The starting design is a 71-residue minibinder with three helices, set against a CENP-V/GFA domain-containing protein from Gammaproteobacteria.

Target: MKGSCVCGNVAFAVDVAIEKLYQCHCKICQKQTGTSAVTGCFVATGNFRWISGEDSISSFTKPSGYRYDFCRCCGATVPNMFRSGDKVWIPVGAFDEPISAKVTDHIFVKYKAGWDEIGGDGRLHDEFYPVYE

Starting design: GELTPEINERMYERMSAFAKRIKARGKLKQANELLREKIEELAKEEGLSEEDLEDLKVYFFLEFFFFLKHN

Structure prediction before any mutation:
């Protein structure tokens, strides 16, 4: 499964099937995307590789440690590694191929934009979904 | 209090140790409640604002979800 930024300078590959998607409705995600939510997934670092453009990536980090990475040429959000180094977060819209997985969970729904309506069969969580699942 | 890099590092280390204890003690069913309470406790100890607390919730929940699921 391959993905890229809008201008194509940053490209990546994932060597595992993507089975779960989530959407985060927090205010940071709304501002980052300019819309209602971020749709994301996670893969183990060993299943992720850069194809090109890693040197074109810039970061923004809040004091909390929350970080998003983006292509400095086109501004598109790109994958970034967890602080622990064992996982990579991927913005699902960056994939170049169709993803058959569905959004299973919506998190931080208590901050959902009033103009947004959440569709589909995903579970709704005011903050975060139960870890035990 | 201002959320400084030093405070963030201290909280990250304590949250990481706490997540390990949740897993080791088999308390995964209670993890969301335990994580929320611990973040609030640490933010209070450091004198952080409510805005900083809410940002830390977003960050720490995302950062530690896969640790608790995988390890």
């Amino acid at each position: 499964m391959k993905g890229s930024c809008v201008c194509g300078n940053v490209a990546f590959a994932v060597d595992v099937a993507i089975e779960k998607l989530y959407q985060c409705h927090c205010k940071i995600c709304q501002k980052q995307t300019g819309t209602s939510a971020v749709t994301g997934c996670f893969v183990a670092t060993g299943n992720f590789r850069w194809i090109s453009g890693e040197d074109s990536i810039s970061s923004f980090t809040k004091p909390s440690g929350y970080r998003y990475d983006f292509c400095r040429c086109c501004g598109a959000t790109v994958p970034n590694m967890f602080r622990s180094g064992d996982k990579v977060w991927i913005p699902v819209g960056a994939f170049d191929e169709p993803i058959s997985a569905k959004v299973t969970d919506h998190i931080f729904v208590k901050y959902k934009a009033g103009w947004d309506e959440i569709g589909g069969d995903g579970r709704l969580h005011d903050e975060f979904y139960p870890v035990y699942e | 209090g201002e959320l400084t890099p030093e405070i963030n590092e201290r909280m990250y280390e304590r949250m990481s140790a706490f997540a390990k204890r949740i897993k080791a003690r088999g308390k995964l069913k209670q993890a969301n409640e335990l994580l929320r309470e611990k973040i609030e406790e640490l933010a209070k100890e450091e004198g952080l604002s409510e805005e900083d607390l809410e940002d830390l919730k977003v960050y720490f929940f995302l950062e530690f979800f896969f640790f608790l699921k995988h390890n």

The binder's third helix lies across the target's Tyr22, Phe42, Tyr66 and Phe82. Its first helix meets the target's Pro63, Ser64 and Arg83, and its second follows the loop from Glu127 to Tyr132. All structures and effects described here come from computer predictions of the interface, not from measurements.

The first mutant changes the binder's tyrosine 12 to isoleucine and glutamate 63 to serine. Tyr12 rests on the target's Arg83, while Glu63 packs against Phe82 and Arg83 and hydrogen bonds to the backbone of Arg83 and Ser84. The mutant is predicted to bind more weakly. Neither replacement keeps a steady contact, probably for lack of reach.

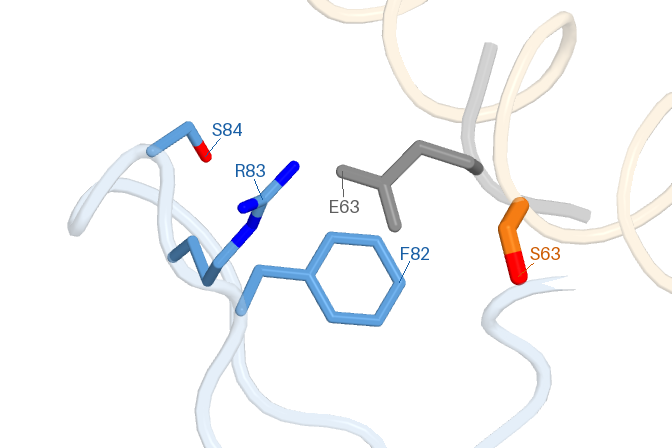
Glutamate 63 to serine near the target's Phe82, Arg83 and Ser84, with the old side chain gray, the new one orange and target residues blue. The close-ups each come from a single predicted structure, whose polar contacts are dashed; the text goes by what most predictions agree on, which may be fewer bonds.

Again from the starting design, aspartate 55 goes to glutamine and phenylalanine 65 to tyrosine. Asp55 forms a salt bridge with the target's Lys62, and Phe65 touches its Tyr129 and Val131. This is a poorer predicted binder. Tyr65 adds the target's Phe128, but neutral Gln55 trades the salt bridge for packing on its Ile28, a plausible cost.

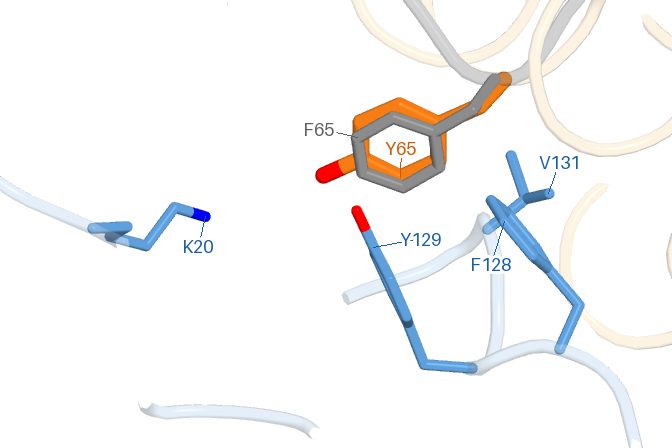
Phenylalanine 65 to tyrosine, with the target's Phe128, Tyr129 and Val131.

Next come leucine 3 to lysine and asparagine 32 to histidine. Leu3 sits on the target's Pro63 and Ser64, and Asn32 hydrogen bonds to the backbone of Phe128 and Tyr129. Predicted binding weakens. Lys3 has no lasting contact, and His32 packs on Phe128 but keeps only one of the two bonds. Either loss could matter.

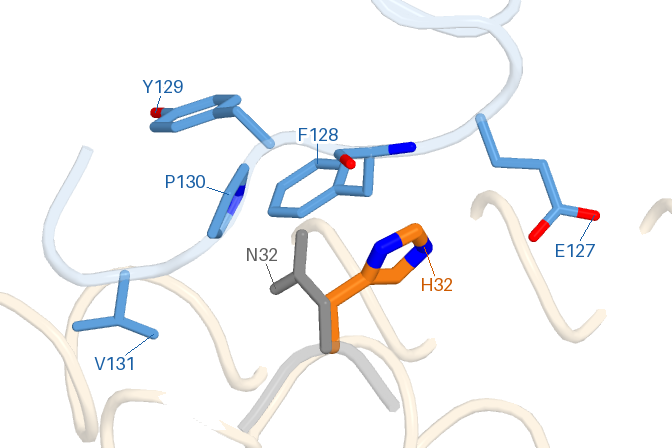
Asparagine 32 to histidine beside the target's loop from Glu127 to Val131.

Phenylalanine 65 to aspartate is paired with phenylalanine 66 to tryptophan. Phe65 lies against the target's Tyr129 and Val131, and Phe66 against its Phe42 and Lys87. The mutant is predicted to bind more tightly and becomes the best design so far. Asp65 hydrogen bonds to the target's Tyr129, while Trp66 extends onto Val43 and Ala44. The binder's Leu62 also gains the target's Phe42 and Phe82. The larger ring may cover this strand better, though the two mutations share the credit.

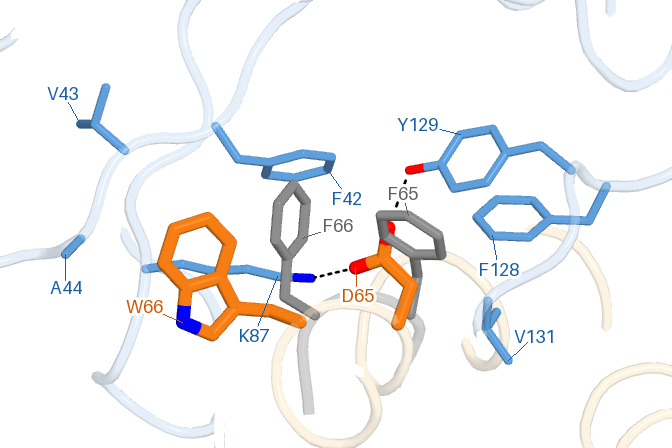
Phenylalanine 65 to aspartate and phenylalanine 66 to tryptophan, with the target's Phe42, Val43, Ala44 and Tyr129.

On that new background, aspartate 65 becomes methionine and leucine 68 becomes phenylalanine. Asp65 touches the target's Phe128 and bonds to Tyr129, and Leu68 touches its Val131. Predicted binding is about the same, so neither mutation is kept. Phe68 stays on Val131, while Met65 gives up the hydrogen bond and reaches the target's Phe42. Packing may offset the lost polar contact.

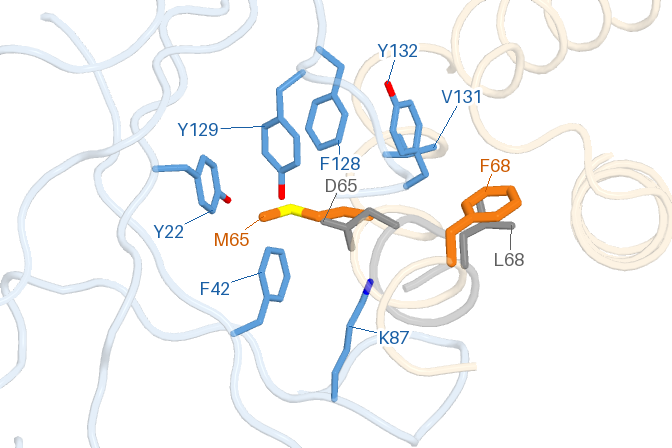
Aspartate 65 to methionine and leucine 68 to phenylalanine, with the target's Phe42, Tyr129 and Val131.

Another mutant takes leucine 3 to histidine and leucine 62 to methionine. Leu3 contacts the target's Pro63 and Ser64, and Leu62 nestles among its Tyr22, Phe42, Phe82 and Phe128. The result is a poorer predicted binder. Both replacements keep those partners, and His3 adds a backbone bond to Pro63. The binder's Glu63 loses some contacts, but the cause is unclear.

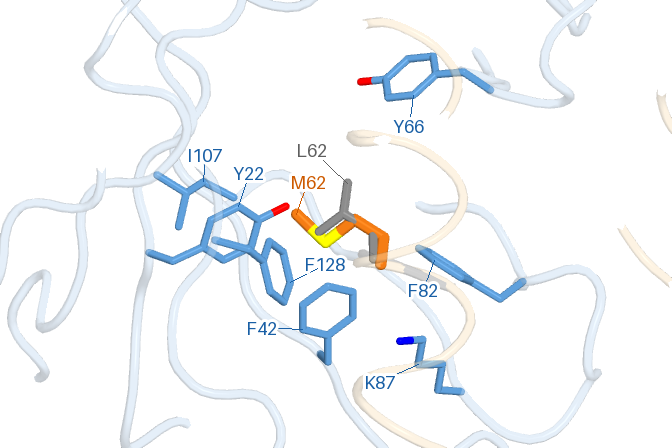
Leucine 62 to methionine among the target's Tyr22, Phe42, Phe82 and Phe128.

Asparagine 32 to tryptophan comes with tyrosine 59 to leucine. Asn32 now bonds to the backbone of the target's Tyr129 and Val131, while Tyr59 covers its Ser64, Gly65 and Tyr66 and bonds to Arg83. This pair is predicted to bind more weakly. Trp32 packs on the target's Phe128 and Tyr129, and Leu59 touches only Gly65. The added hydrophobic contact apparently cannot replace the lost bonds and coverage.

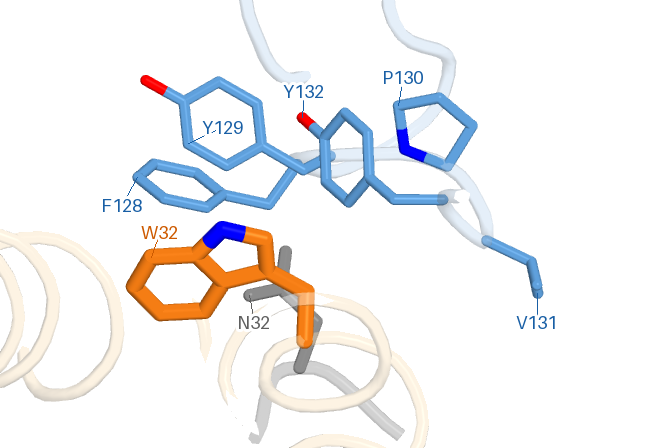
Asparagine 32 to tryptophan, with the target's Phe128, Tyr129, Pro130 and Val131.

Leucine 28, which rests on the target's Tyr132, changes to phenylalanine, and aspartate 55, paired with its Lys62, changes to glutamate. Predicted binding is weaker. Phe28 retains Tyr132, and Glu55 keeps the salt bridge while adding the target's Ile28 and Ser64. The binder's Tyr59 loses the target's Tyr66, but the new contacts offer no evident explanation.

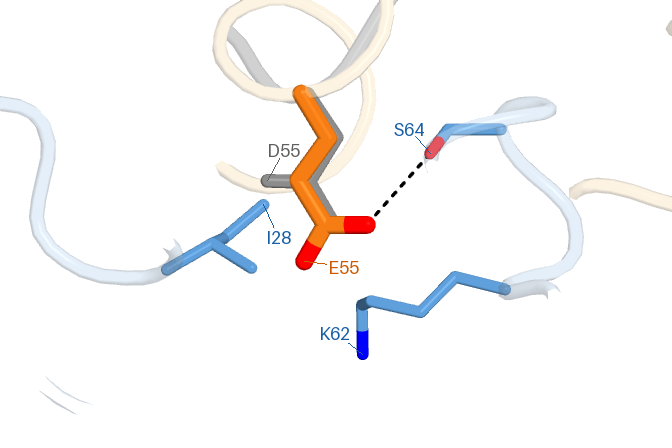
Aspartate 55 to glutamate, with the target's Ile28, Lys62 and Ser64.

Leucine 62 to lysine and glutamate 63 to glutamine alter neighbors that contact the target's aromatic cluster and its Arg83–Ser84 backbone, respectively. The mutant is a poorer predicted binder. The new lysine packs only on the target's Tyr66, and Gln63 loses the bond to its Ser84. A charged amine probably suits these rings badly, and an amide may accept backbone bonds less well than a carboxylate.

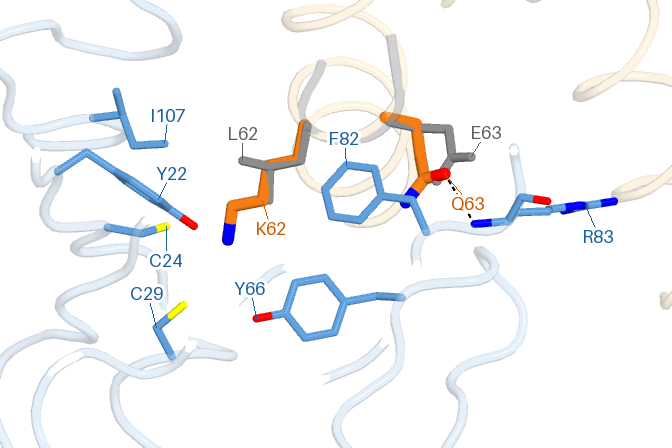
Leucine 62 to lysine and glutamate 63 to glutamine, with the target's Tyr22, Tyr66, Phe82 and Arg83.

Tyrosine 12 then goes to asparagine and leucine 62 to valine. Tyr12 lies on the target's Arg83, and Leu62 on its aromatic cluster. This mutant is predicted to bind far more weakly. Asn12 only grazes Arg83, which also loses its links to the binder's Asn8 and Glu9. Val62 reaches just the target's Phe82. Shortening both side chains likely loosens two patches at once.

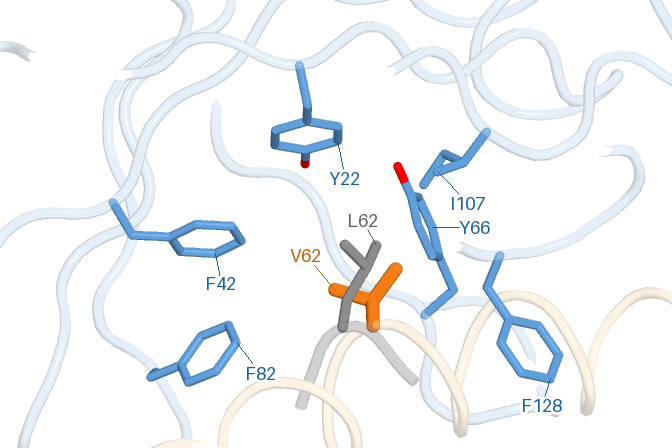
Leucine 62 to valine, with the target's Tyr22, Phe42, Phe82 and Phe128.

In the next mutant, glutamate 63 becomes aspartate and leucine 68 becomes isoleucine. Glu63 holds the target's Arg83–Ser84 backbone, and Leu68 meets its Val131. Binding is predicted to weaken. Ile68 keeps its partner, but Asp63 loses those backbone bonds and pairs with the target's Lys87, close to the negative Asp86. Length seems to matter here as well as charge.

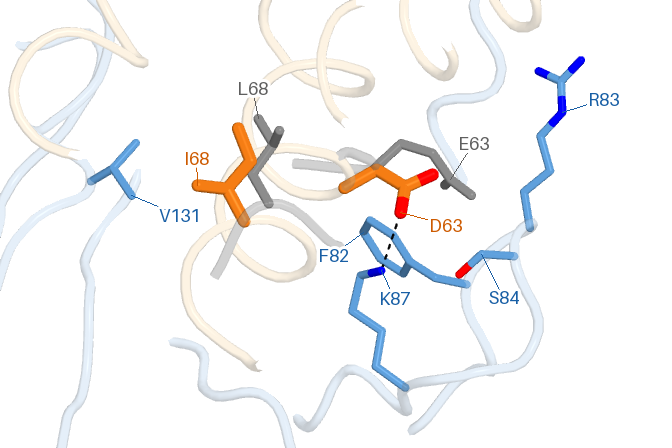
Glutamate 63 to aspartate and leucine 68 to isoleucine, with the target's Arg83, Ser84, Lys87 and Val131.

Asparagine 8 to glutamine is combined with glutamate 54 to alanine. Asn8 bonds to the target's Arg83 and the backbone of Pro63 and Ser64. Glu54 bonds to its Lys110 and Tyr111 but lies near the negative Glu127. This is a better predicted binder, and both mutations join the best design so far. Gln8 drops the Pro63 bond and packs on Ser64, while Ala54 scarcely reaches Tyr111. Relief of charge repulsion may outweigh the lost bonds, although neither mutation is tested alone.

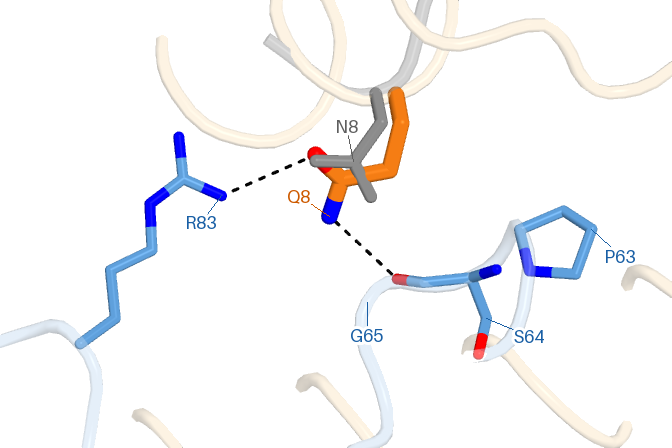
Asparagine 8 to glutamine, with the target's Pro63, Ser64 and Arg83.

From there, alanine 54 goes to phenylalanine and aspartate 55 to glutamate. Ala54 only brushes the target's Tyr111, and Asp55 contacts its Ile28 and Lys62. The mutant is predicted to bind more weakly. Phe54 packs on the target's Cys26, Ile28 and Tyr111, and Glu55 keeps the salt bridge. The contacts leave the decline unexplained, though both mutants with Glu55 have fared worse.

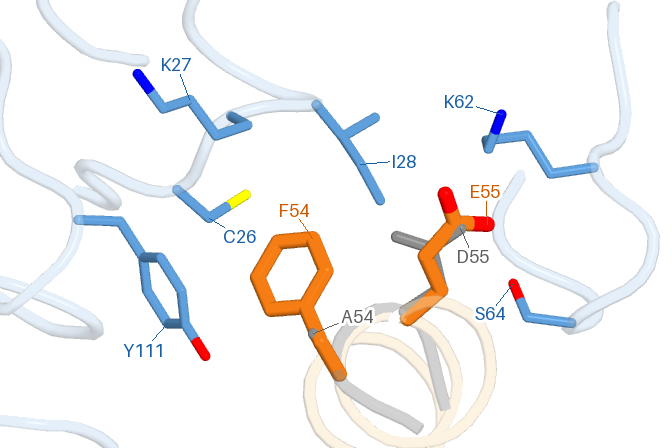
Alanine 54 to phenylalanine and aspartate 55 to glutamate, with the target's Cys26, Ile28, Lys62 and Tyr111.

Glutamate 63 to asparagine accompanies aspartate 65 to leucine. Glu63 bonds to the backbone of the target's Ser84, and Asp65 to its Tyr129. A poorer predicted binder results. Asn63 hardly contacts the target, and Leu65 packs on its Phe128 and Val131 without a hydrogen bond. Since a mutant with nonpolar Met65 held level, position 63 is the likelier cause.

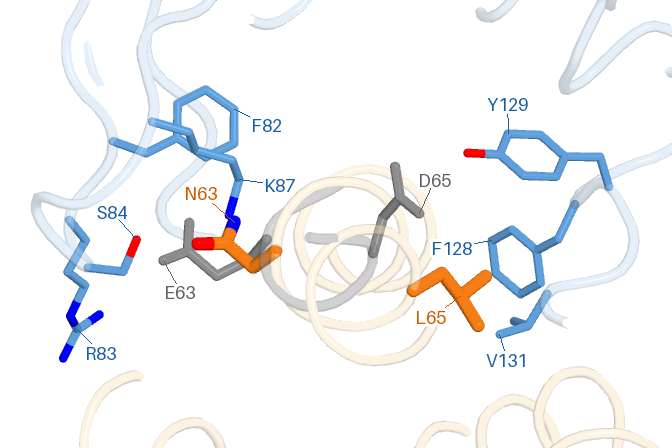
Glutamate 63 to asparagine and aspartate 65 to leucine, with the target's Phe82, Ser84, Phe128 and Tyr129.

Now lysine 29 changes to leucine and aspartate 65 to glutamate. Lys29 leans on the target's Tyr132, and Asp65 contacts its Phe128 and Tyr129. The mutant is predicted to bind more tightly and takes over as the best design so far. Leu29 packs on Tyr132, joined by the binder's Leu28. Glu65 keeps the Tyr129 hydrogen bond and reaches the target's Lys87 for a salt bridge. The greasier cover on the ring, the longer acid or both may help.

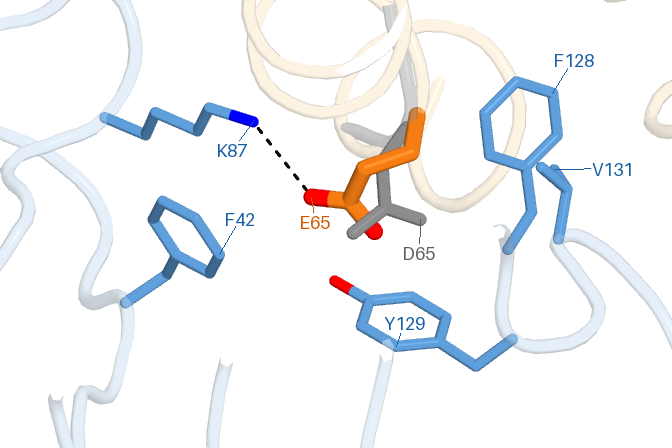
Aspartate 65 to glutamate, with the target's Lys87, Phe128 and Tyr129.

Lysine 27 to glutamine and histidine 70 to asparagine replace residues with no steady target contact at this stage. Predicted binding is essentially unchanged, and the mutations are not retained. Neither new side chain engages the target, which likely explains the indifference.

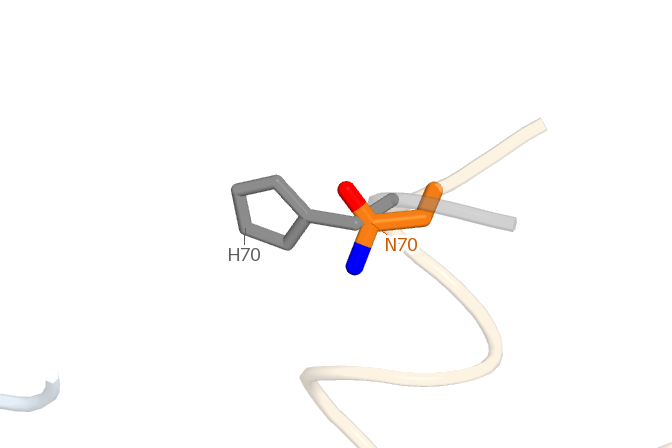
Histidine 70 to asparagine, with no target residue near enough to be drawn.

Arginine 36 becomes tyrosine and glutamate 63 becomes leucine. Arg36 forms a salt bridge with the target's Glu127 and packs on Phe128, while Glu63 bonds to its Arg83–Ser84 backbone. This is a far poorer predicted binder. Tyr36 offers Glu127 a hydrogen bond in place of the charge pair, and Leu63 touches only the target's Phe82. Removing two charged anchors together probably accounts for the large drop.

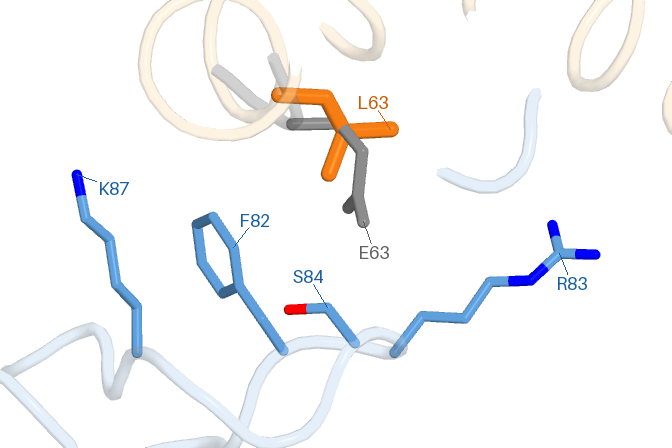
Glutamate 63 to leucine, with the target's Phe82, Arg83 and Ser84.

Alanine 31 and lysine 57 each change to arginine. Ala31 touches the target's Val131, and Lys57 packs on its Phe108, Glu127 and Phe128 while forming a salt bridge with Glu127. The mutant is predicted to bind more weakly. Arg31 stays on Val131, Arg57 keeps only the salt bridge, and the binder shifts position. The bulkier side chains may disturb the fit along this loop.

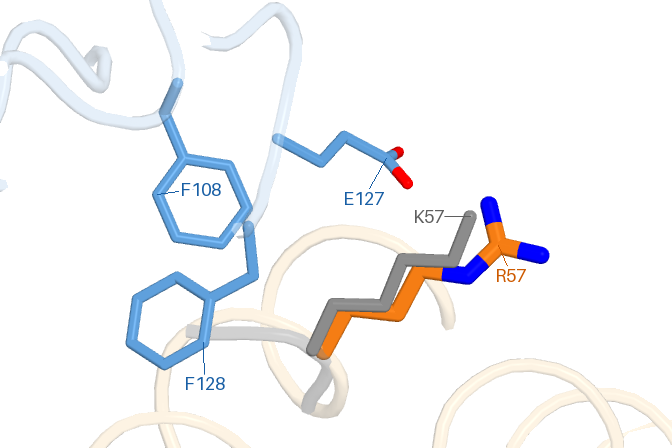
Lysine 57 to arginine, with the target's Phe108, Glu127 and Phe128.

The best design overall carries Gln8, Leu29, Ala54, Glu65 and Trp66. It has a confidently modelled interface and is predicted to bind far more tightly than the starting design.

Final design: GELTPEIQERMYERMSAFAKRIKARGKLLQANELLREKIEELAKEEGLSEEDLADLKVYFFLEFEWFLKHN

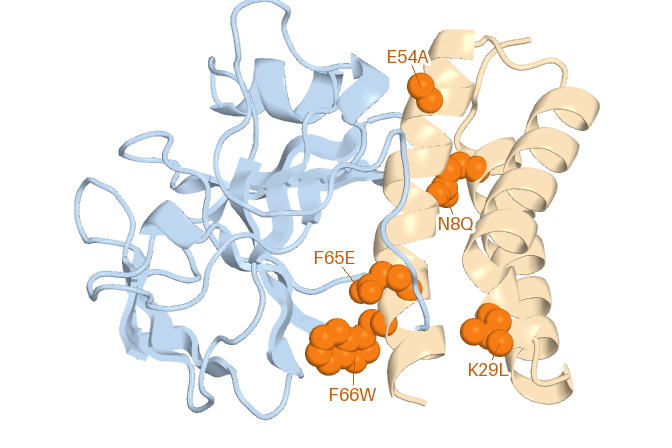
The final complex, with the target pale blue, the binder pale orange and side chains that differ from the start as orange spheres.

Because every mutant changes two positions, preferences at single sites remain inferences. At the center, the predictions favor leucine at binder position 62 in the target's aromatic cluster, tryptophan at 66 over its Phe42–Ala44 strand, and glutamate at 63 reaching its Arg83–Ser84 backbone. Every mutant replacing Leu62 or Glu63 is a poorer predicted binder, even when the substitution is conservative.

Around that center, they favor keeping the binder's Tyr12 on the target's Arg83, Tyr59 over Ser64 to Tyr66, Leu3 on Pro63, and Asn32 bonded to the backbone of Tyr129 and Val131. Favored charge pairs match the binder's Asp55 with the target's Lys62, and Arg36 and Lys57 with its Glu127. Binder position 65 is more tolerant, with glutamate usefully bridging the target's Lys87 and Tyr129. Glutamine at 8, leucine at 29 and alanine at 54 complete the preferred set. The predictions argue against shortening the central side chains, placing a charge among the aromatic rings, or adding bulk merely to gain contacts.